Designing a minibinder against bacterial ADP-L-glycero-D-manno-heptose-6-epimerase

The target is bacterial ADP-L-glycero-D-manno-heptose-6-epimerase.

Target sequence: MIIVTGGAGFIGSNIVKALNDKGITDILVVDNLKDGTKFVNLVDLNIADYMDKEDFLIQIMAGEEFGEIEAIFHEGACSSTTEWDGKYMMDNNYQYSKEILHYCLEREIPFLYASSAATYGGRTSDFIESREYEQPLNVYGYSKFLFDEYVRQVLPEANSQIVGFRYFNVYGPREGHKGSMASVAFHLNTQLNNGESPKLFEGSDGFKRDFVYVGDVAAVNLWFWEKRRIRHLQPGYRPRGVLPGRG

Starting binder sequence: MSSSKRTVELELLPDPSDTRRLEATDGPLFIRFDDDTDSLIISAPDGSLRIDADDADRGVWLSFRQ

Here is the predicted structure of the unmutated complex.
């Protein structure tokens, strides 16, 4: 079974779609449908079950077994850069992520998660290859920064995959239940399939610099997961025997 | 101030000095998968960043930033 948190959201539902395109349907979607309009992102997808985010957190903290979990794609978060309720943001983006991470580490479950470019705060021209430019400008960015720093601290003890993705703006299908972005996503997907360089429309140069196509986000997430097949040996990588039929 | 460059950065955890970077001046960013070499390739007009299966087996951050 694969678990996708935020699986009714924009990025999460495109990860579910990419899994379906590979013939994978044993998927638990975890989300909060207080905004019931998000259901449109799931209606054409094949999933095994849906669970509310709060129910999932309770079960994770209780150590409940969901059967054999092949990976957790953690896309669920409060993404508002204008939300200043610090308790709410830390509960949704930091504490929730830590509970899932530890559940994964204890069970050697691959953990692939979304961060954001906001962790680099207002630094623009003096990029030093260190953590000192990771100065967030808002509570959302701080919550993501702090979780990324937590991952760095626990990684020496990790025996399973951890992959983080930081991207600023994503566009494409299932964002565009409001309309116009479907046209842009279709055009860019056609260009990628033909081996062409993707192009955005002229006249909005300030926005084009930060946009990433959601199909690429989903494909990159799956590529990292699919290529992990061999390794529990970090740090100091050492080969171990692979039994026939383990997959 | 906003830079005109986009940066794609692969950081291989836990060592922050183990970093590969693509800096792209204005223009499209292209992502493809090469099954023959088992690689993810991120390209710009003036360079590319290659990620292979050994990189994916490590703890990583992949960043797309301004």
């Amino acid at each position: 079974m694969i678990i996708v948190t935020g699986g009714a959201g924009f990025i999460g539902s495109n990860i579910v779609k990419a899994l379906n395109d590979k013939g994978i349907t044993d998927i638990l979607v975890v989300d909060n449908l207080k905004d019931g309009t998000k259901f449109v992102n799931l209606v054409d997808l094949n999933i095994a079950d849906y669970m509310d985010k709060e129910d999932f957190l309770i079960q994770i903290m209780a150590g409940e077994e969901f059967g054999e979990i092949e990976a957790i794609f953690h896309e669920g978060a409060c993404s508002s850069t204008t939300e200043w309720d610090g308790k709410y943001m830390m509960d949704n983006n930091y504490q929730y992520s830590k509970e899932i991470l530890h559940y994964c580490l204890e069970r050697e479950i691959p953990f692939l998660y979304a961060s954001s470019a906001a962790t680099y705060g207002g630094r623009t021209s003096d990029f030093i290859e260190s953590r000192e430019y990771e100065q967030p400008l808002n509570v959302y960015g701080y919550s993501k920064f702090l979780f990324d720093e937590y991952v760095r601290q626990v990684l020496p003890e990790a025996n399973s995959q951890i992959v983080g993705f930081r991207y600023f703006n994503v566009y494409g299908p299932r964002e565009g239940h409001k309309g116009s972005m479907a046209s842009v996503a279709f055009h860019l997907n056609t260009q990628l399939n033909n081996g062409e360089s993707p192009k955005l429309f002229e006249g909005s140069d300030g926005f084009k610099r930060d946009f990433v196509y959601v199909g690429d986000v989903a494909a990159v997430n799956l590529w990292f997961w699919e290529k992990r097949r061999i390794r529990h040996l970090q740090p100091g990588y050492r080969p171990r025997g692979v039994l026939p039929g383990r997959g | 101030m906003s830079s005109s460059k986009r940066t794609v950065e692969l950081e291989l955890l836990p060592d922050p000095s183990d970093t590969r970077r693509l800096e792209a001046t204005d223009g499209p960013l292209f992502i493809r998968f090469d099954d023959d070499t088992d690689s993810l390739i991120i390209s710009a007009p003036d360079g590319s960043l290659r990620i292979d299966a050994d990189d994916a087996d490590r703890g990583v951050w992949l960043s797309f930033r301004q």

Every structure here is a computed model of binder and target together, and every outcome is a prediction rather than a measurement.

1. What does p.Leu40Ser do to the starting binder? Result: in silico, the variant greatly underperforms the template, meaning the best design so far. Leu40, on the binder's fourth strand, rests against Val220 and Trp223 in a target helix. With serine there, the binder has no reliable placement on the target. A small polar side chain probably cannot cover this hydrophobic patch as leucine does.

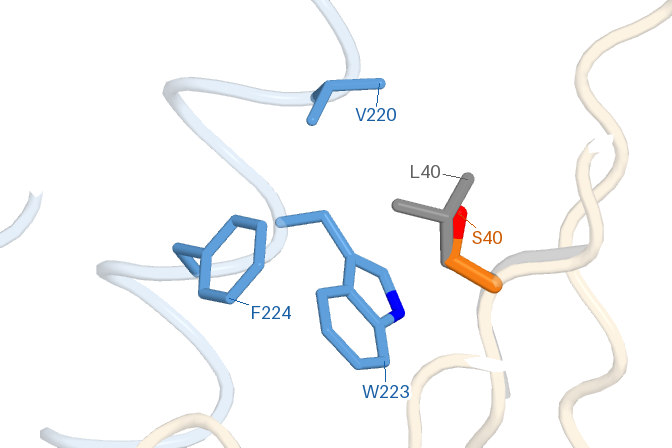
The p.Leu40Ser site, with the old side chain in gray, the new one in orange, and target Val220, Trp223 and Phe224 in blue. These views use one predicted model apiece and draw its polar contacts as dashes; the description keeps to bonds found in a majority of the models.

2. How does p.Asp38Tyr/p.Val60Gln fare? Result: it underperforms in silico by a wide margin. Binder Asp38, on strand 4, forms a salt bridge with target Lys227. Binder Val60, on strand 6, makes backbone hydrogen bonds with target Ile162 and Gly164 while its side chain meets Val163 and Phe224. The variant yields no trustworthy complex. Losing the charge pair or placing an amide among nonpolar groups could each be responsible.

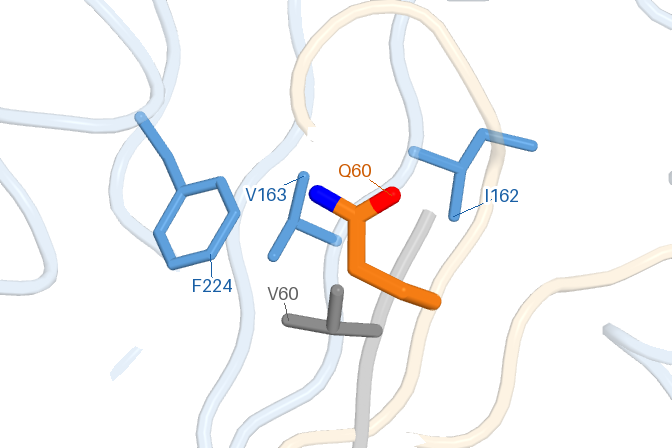
The p.Val60Gln substitution beside target Ile162, Val163 and Phe224.

3. What follows from p.Glu9Arg/p.Phe33Ile? Result: the pair underperforms heavily in silico. Binder Glu9, on strand 1, has no lasting target contact, whereas Phe33, on strand 3, lies against target Ala219, Val220 and Trp223. The variant's position on the target is uncertain. Isoleucine may cover the helix less fully than the aromatic ring, though the charge reversal at position 9 cannot be excluded.

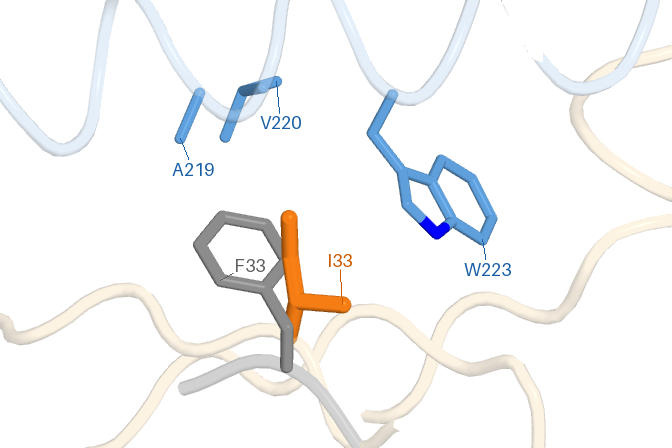
A view of p.Phe33Ile with target Ala219, Val220 and Trp223.

4. How does p.Asp52Phe/p.Leu62Lys compare with the template? Result: it underperforms severely in silico. Binder Asp52, on strand 5, only grazes target Trp223. Binder Leu62 pairs its backbone with target Gly164 and Arg166 and sets its side chain against Phe165. No dependable arrangement emerges for the variant. Burying lysine's charge is a plausible cost, but the two substitutions are not tested apart.

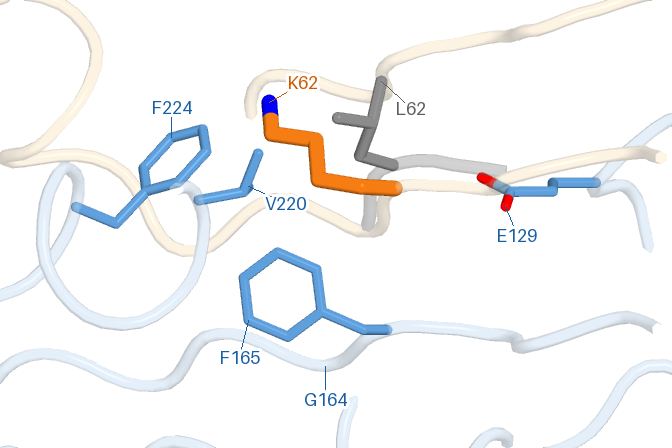
The p.Leu62Lys site among target Gly164, Phe165, Val220 and Phe224.

5. What happens with p.Glu9Leu/p.Leu40Ser? Result: this variant greatly underperforms in silico. Binder Glu9 has no stable contact to lose, but the leucine that covers target Val220 and Trp223 is gone again, and the complex is again poorly defined. Since p.Leu40Ser does this alone, it is probably sufficient explanation, and leucine at position 9 offers no rescue.

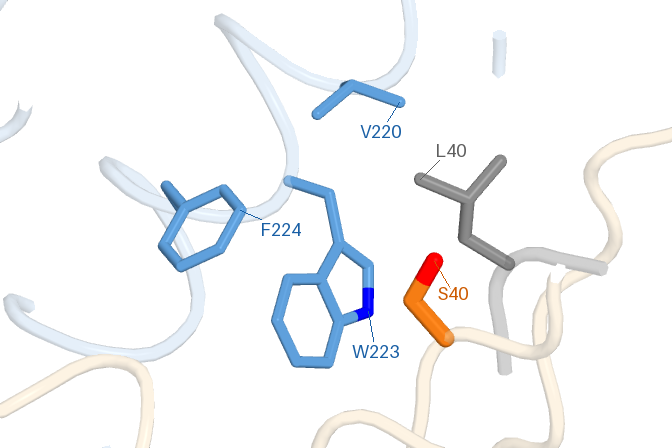
The p.Leu40Ser substitution facing target Val220, Trp223 and Phe224.

6. What is the effect of p.Val60Ala? Result: the variant roughly matches the template in silico and is not carried forward. Alanine keeps the backbone hydrogen bonds to target Ile162 and Gly164 but gives up valine's packing against Val163 and Phe224. The binder shifts, and its Leu62 now reaches target Phe224, which may compensate. Backbone pairing seems to matter more here than valine's extra bulk.

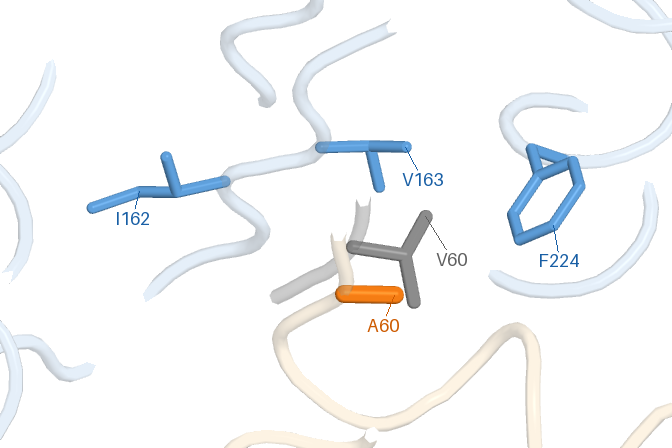
A close view of p.Val60Ala with target Ile162, Val163 and Phe224.

7. Where does p.Trp61Asp/p.Phe64Leu leave the design? Result: far behind, underperforming the template in silico. Binder Trp61 hydrogen-bonds to target Tyr113 and lies against Asp148, Arg152, Gly164 and Arg166. Binder Phe64 pairs its backbone with target Arg166 and contacts Tyr167 and Val212. With both strand 6 aromatics replaced, the binder cannot be placed with confidence. Lost ring surface and a new negative charge near target Asp148 are both possible causes.

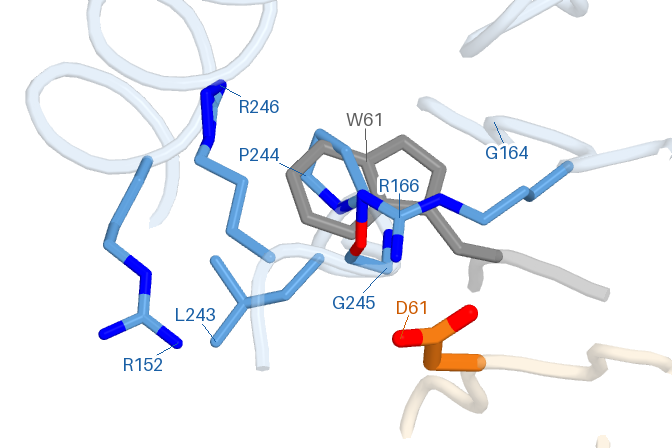
The p.Trp61Asp site with target Arg152, Gly164 and Arg166.

8. What comes of p.Arg6Leu/p.Asp54Glu? Result: the variant outperforms in silico and becomes the template. On binder strand 1, Arg6 brushes target Lys208, while its replacement lightly touches target Arg209, Phe211 and Val212. In the binder's helix, Asp54 has no persistent contact, and the longer glutamate just reaches target Arg231. The binder moves, and its Thr25 gains a backbone hydrogen bond to target Arg209. Removing a positive charge near basic residues may help, as may extending an acid toward one, but neither substitution is isolated.

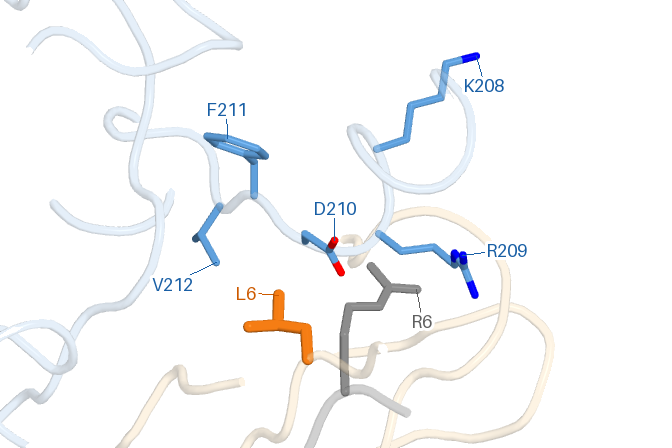
The p.Arg6Leu substitution near target Lys208, Arg209, Phe211 and Val212.

9. How does the design respond to p.Trp61Phe? Result: it outperforms the template in silico, and the substitution is kept. Phenylalanine retains contact with target Asp148, Val151, Arg152 and Gly164, leaves Arg166, and packs against Tyr113 where tryptophan donates a hydrogen bond. Binder Thr25 also loses its bond to target Arg209. The gain despite these losses suggests that the smaller ring fits this site better and that the indole's hydrogen bond is dispensable.

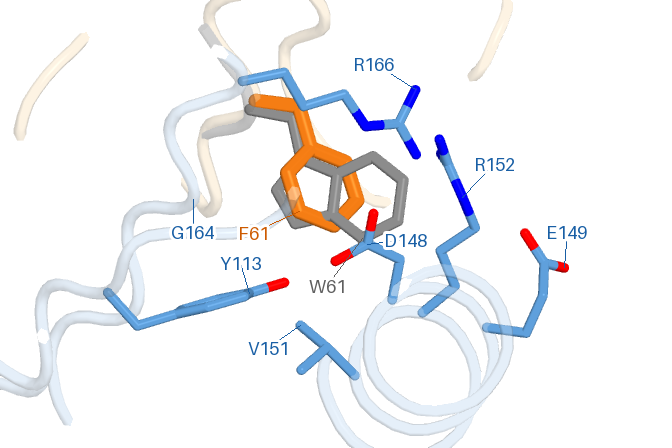
The p.Trp61Phe site surrounded by target Tyr113, Asp148, Val151, Arg152 and Gly164.

10. What does p.Leu13Glu change? Result: the variant underperforms in silico. Binder Leu13, on strand 1, touches target Leu155. Glutamate keeps that contact and adds a salt bridge to target Arg131. Elsewhere, binder Leu40 gains target Phe224, binder Arg65 trades target Phe168 for Tyr120, and binder Phe61 loses target Tyr113. The salt bridge apparently does not repay the cost of putting a charge beside leucine or of rearranging the other contacts.

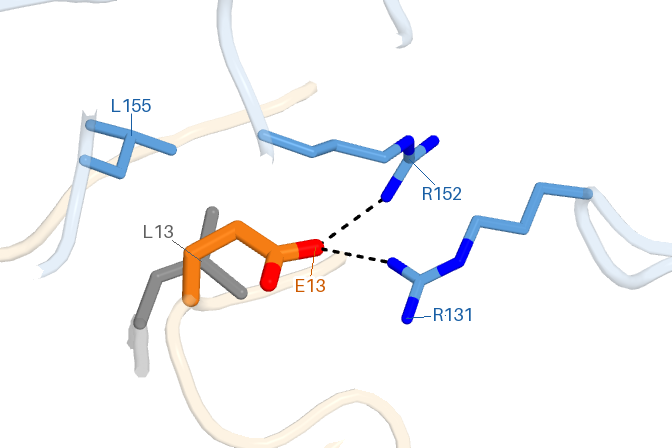
A view of p.Leu13Glu with target Arg131, Arg152 and Leu155.

11. How does p.Ile51Glu turn out? Result: in silico, it underperforms by a large margin. Binder Ile51, on strand 5, sits against target Trp223 and Phe224, and with glutamate no convincing complex is found. A carboxylate would have to shed water to lie against these rings, which probably explains the drop.

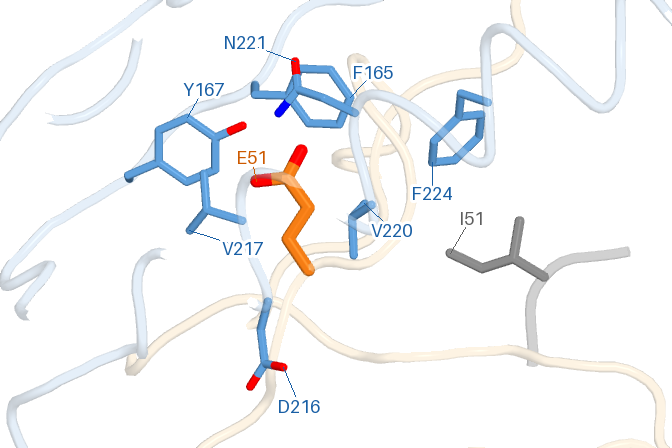
The p.Ile51Glu variant laid onto the template's pose, with target Phe165, Val220 and Phe224.

12. What about p.Val60Ile/p.Leu62Gln? Result: this pair greatly underperforms in silico. The binder shifts, and both positions lose their backbone bonds to the target strand, with Ile60 now against target Arg152 and Gln62 against target Arg166. Binder Ala56 and Arg58 gain hydrogen bonds, but binder Asp57 loses its salt bridge to target Arg231, and binder Phe61 leaves target Tyr113. Disrupted strand pairing is the likely problem. A polar residue at 62 is a suspect, as in variant 4, although isoleucine's extra bulk may contribute.

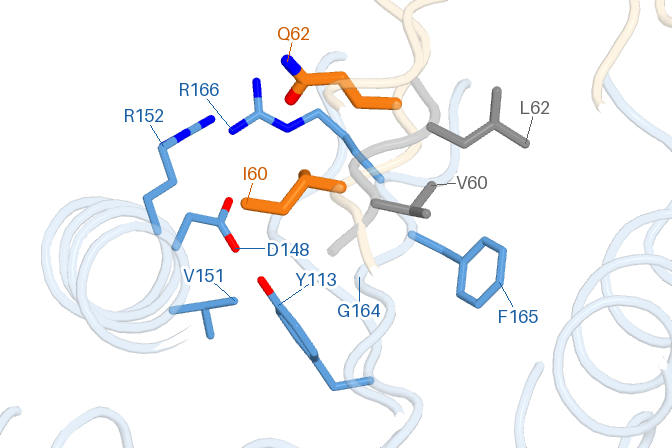
The p.Val60Ile/p.Leu62Gln substitutions with target Arg152, Gly164, Phe165 and Arg166.

13. How does p.Arg65Glu/p.Gln66Ser perform? Result: it runs about level with the template in silico, so the template stays. At the end of binder strand 6, Arg65 contacts target Phe127 and Phe168, and glutamate keeps only the latter. The binder's terminal Gln66 skims target Phe127, Phe168, Asn169 and Asp210, whereas serine hydrogen-bonds to Asn169. The new bond and the lost packing may offset each other.

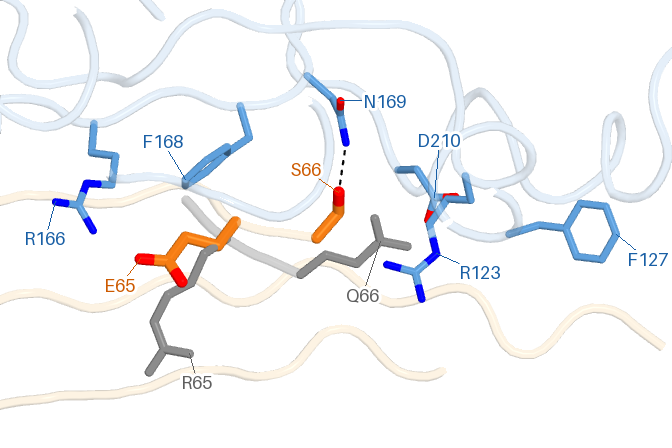
The p.Arg65Glu/p.Gln66Ser substitutions beside target Phe127, Phe168, Asn169 and Asp210.

14. What happens with p.Asp18Val/p.Gln66Ser? Result: the combination outperforms in silico, and both substitutions enter the template. Binder Ser66 now hydrogen-bonds to target Asp210 and nestles against it, replacing glutamine's glancing contacts. Binder Leu6 gains packing with target Arg209, and binder Leu29 with target Phe168, while binder Phe64 and Arg65 lose target Val212 and Phe168, respectively. A hydroxyl suits a carboxylate partner, but serine brings no net gain in variant 13, so it cannot take sole credit. Binder position 18, on strand 2, has no steady contact before or after, leaving any role for valine unexplained.

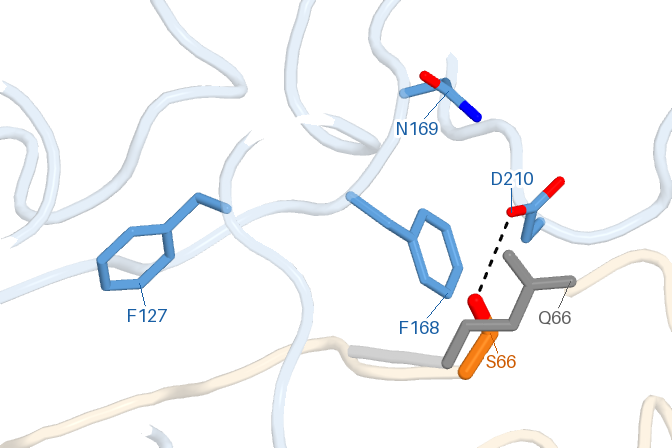
The p.Gln66Ser site with target Phe127, Phe168, Asn169 and Asp210.

15. What is the effect of p.Phe64Arg? Result: the variant underperforms drastically in silico. In the template, binder Phe64 makes backbone hydrogen bonds with target Arg166 and Phe168 and packs against Tyr167 and Phe168. With arginine, the binder's placement becomes unreliable. Arginine could form the same backbone bonds, so the likely cause is a flexible, charged side chain replacing a ring among aromatic neighbors.

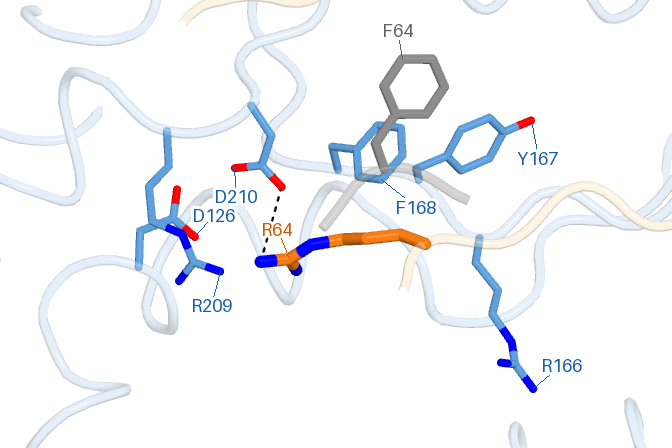
A view of p.Phe64Arg with target Arg166, Tyr167, Phe168 and Arg209.

16. How does p.Leu29Lys/p.Phe61Lys compare? Result: in silico, it greatly underperforms the template. Leu29, in a binder loop, covers target Phe168, and binder Phe61 occupies the site lined by target Tyr113, Asp148, Val151, Arg152 and Gly164. No well-defined complex results. Lysine could in principle pair with target Asp148, but losing nonpolar packing at either position probably outweighs that opportunity.

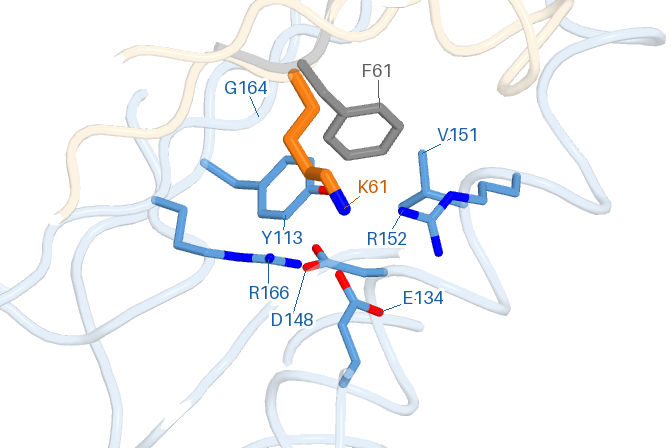
The p.Phe61Lys substitution among target Tyr113, Asp148, Val151 and Arg152.

17. What comes of p.Pro28Gln/p.Ser66Val? Result: it underperforms by a long way in silico. Binder loop position 28 only brushes target Arg209 with either residue. Binder Val66 still touches target Asp210 but has no hydroxyl to bond with it. The binder shifts, gaining contacts that include a salt bridge from its Asp57 to target Arg228, while its Leu29, Phe33 and Ala56 lose target Phe168, Val220 and Lys227, respectively. The missing hydrogen bond could be responsible, as could a loop loosened by removing proline.

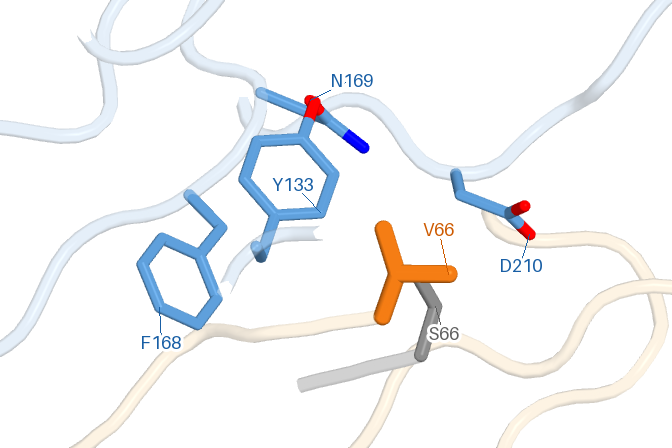
The p.Ser66Val site near target Phe168, Asn169 and Asp210.

18. How does p.Leu29Gln/p.Val60Leu fare? Result: the variant underperforms sharply in silico. Binder Gln29 loses leucine's contact with target Phe168. Binder Leu60 keeps valine's backbone bonds and its packing against target Val163 and Phe224. As the binder moves, its Leu62 and Phe64 gain target Phe224 and Val212, respectively, but its Leu6 loses target Asp210 and its Ala56 loses target Lys227 and Arg228. The lost loop contact may matter, or the larger leucine may nudge the binder's helix away.

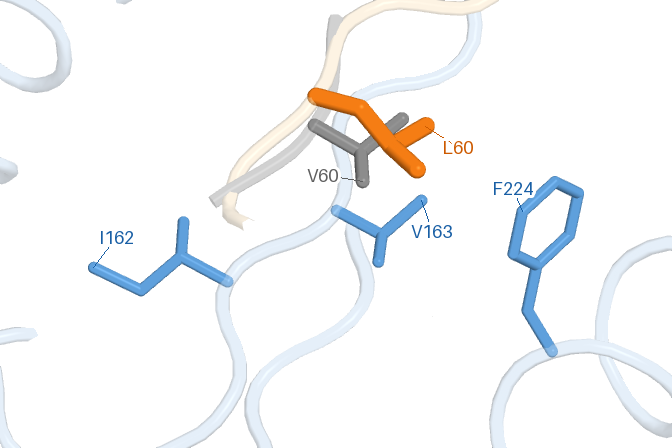
The p.Val60Leu substitution beside target Ile162, Val163 and Phe224.

The best design overall is variant 14, which carries p.Arg6Leu/p.Asp18Val/p.Asp54Glu/p.Trp61Phe/p.Gln66Ser. It far outperforms the starting binder in silico, and its interface is predicted with confidence.

Final binder sequence: MSSSKLTVELELLPDPSVTRRLEATDGPLFIRFDDDTDSLIISAPDGSLRIDAEDADRGVFLSFRS

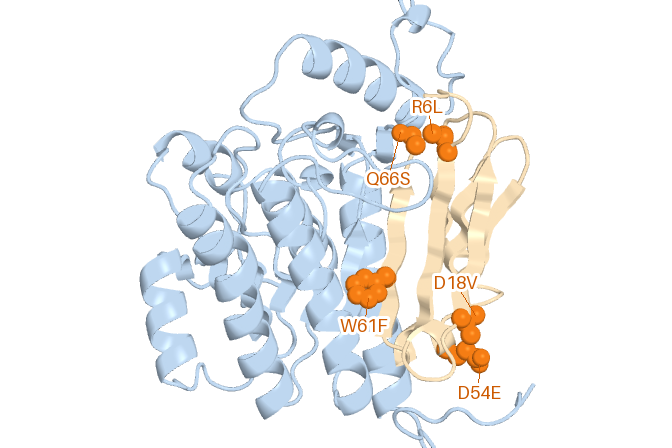
The whole final complex, with the target in pale blue, the binder in pale orange, and side chains that differ from the start as orange spheres.

What does this target want from a binder? The predictions favor a strand that pairs with the target's backbone from Ile162 to Phe168, through binder positions 60, 62 and 64. Position 60 accepts valine or alanine, while larger residues appear only in double substitutions that underperform. Phenylalanine is preferred to tryptophan at 61, and the best design retains leucine at 62 and phenylalanine at 64.

The predictions also favor hydrophobic cover for the target helix bearing Val220, Trp223 and Phe224. Binder Ile31, Phe33, Leu40 and Ile51 supply it, with the clearest evidence for the last two. Binder Leu13 and Leu29 add nonpolar contacts with target Leu155 and Phe168, respectively.

Around this core, the best model pairs binder Glu11, Asp26, Asp38 and Asp57 with target Arg152, Arg209, Lys227 and Arg231, in that order. It also places binder Leu6 against target Arg209 and bonds binder Ser66 to target Asp210, though neither substitution is tested alone.

The predictions argue against serine at binder position 40, glutamate at 13 or 51, and arginine at 64. Paired substitutions suggest similar caution with polar or charged residues at 29, 61 and 62. Overall, they favor keeping the strand pairing intact, the core nonpolar and the charges at the rim.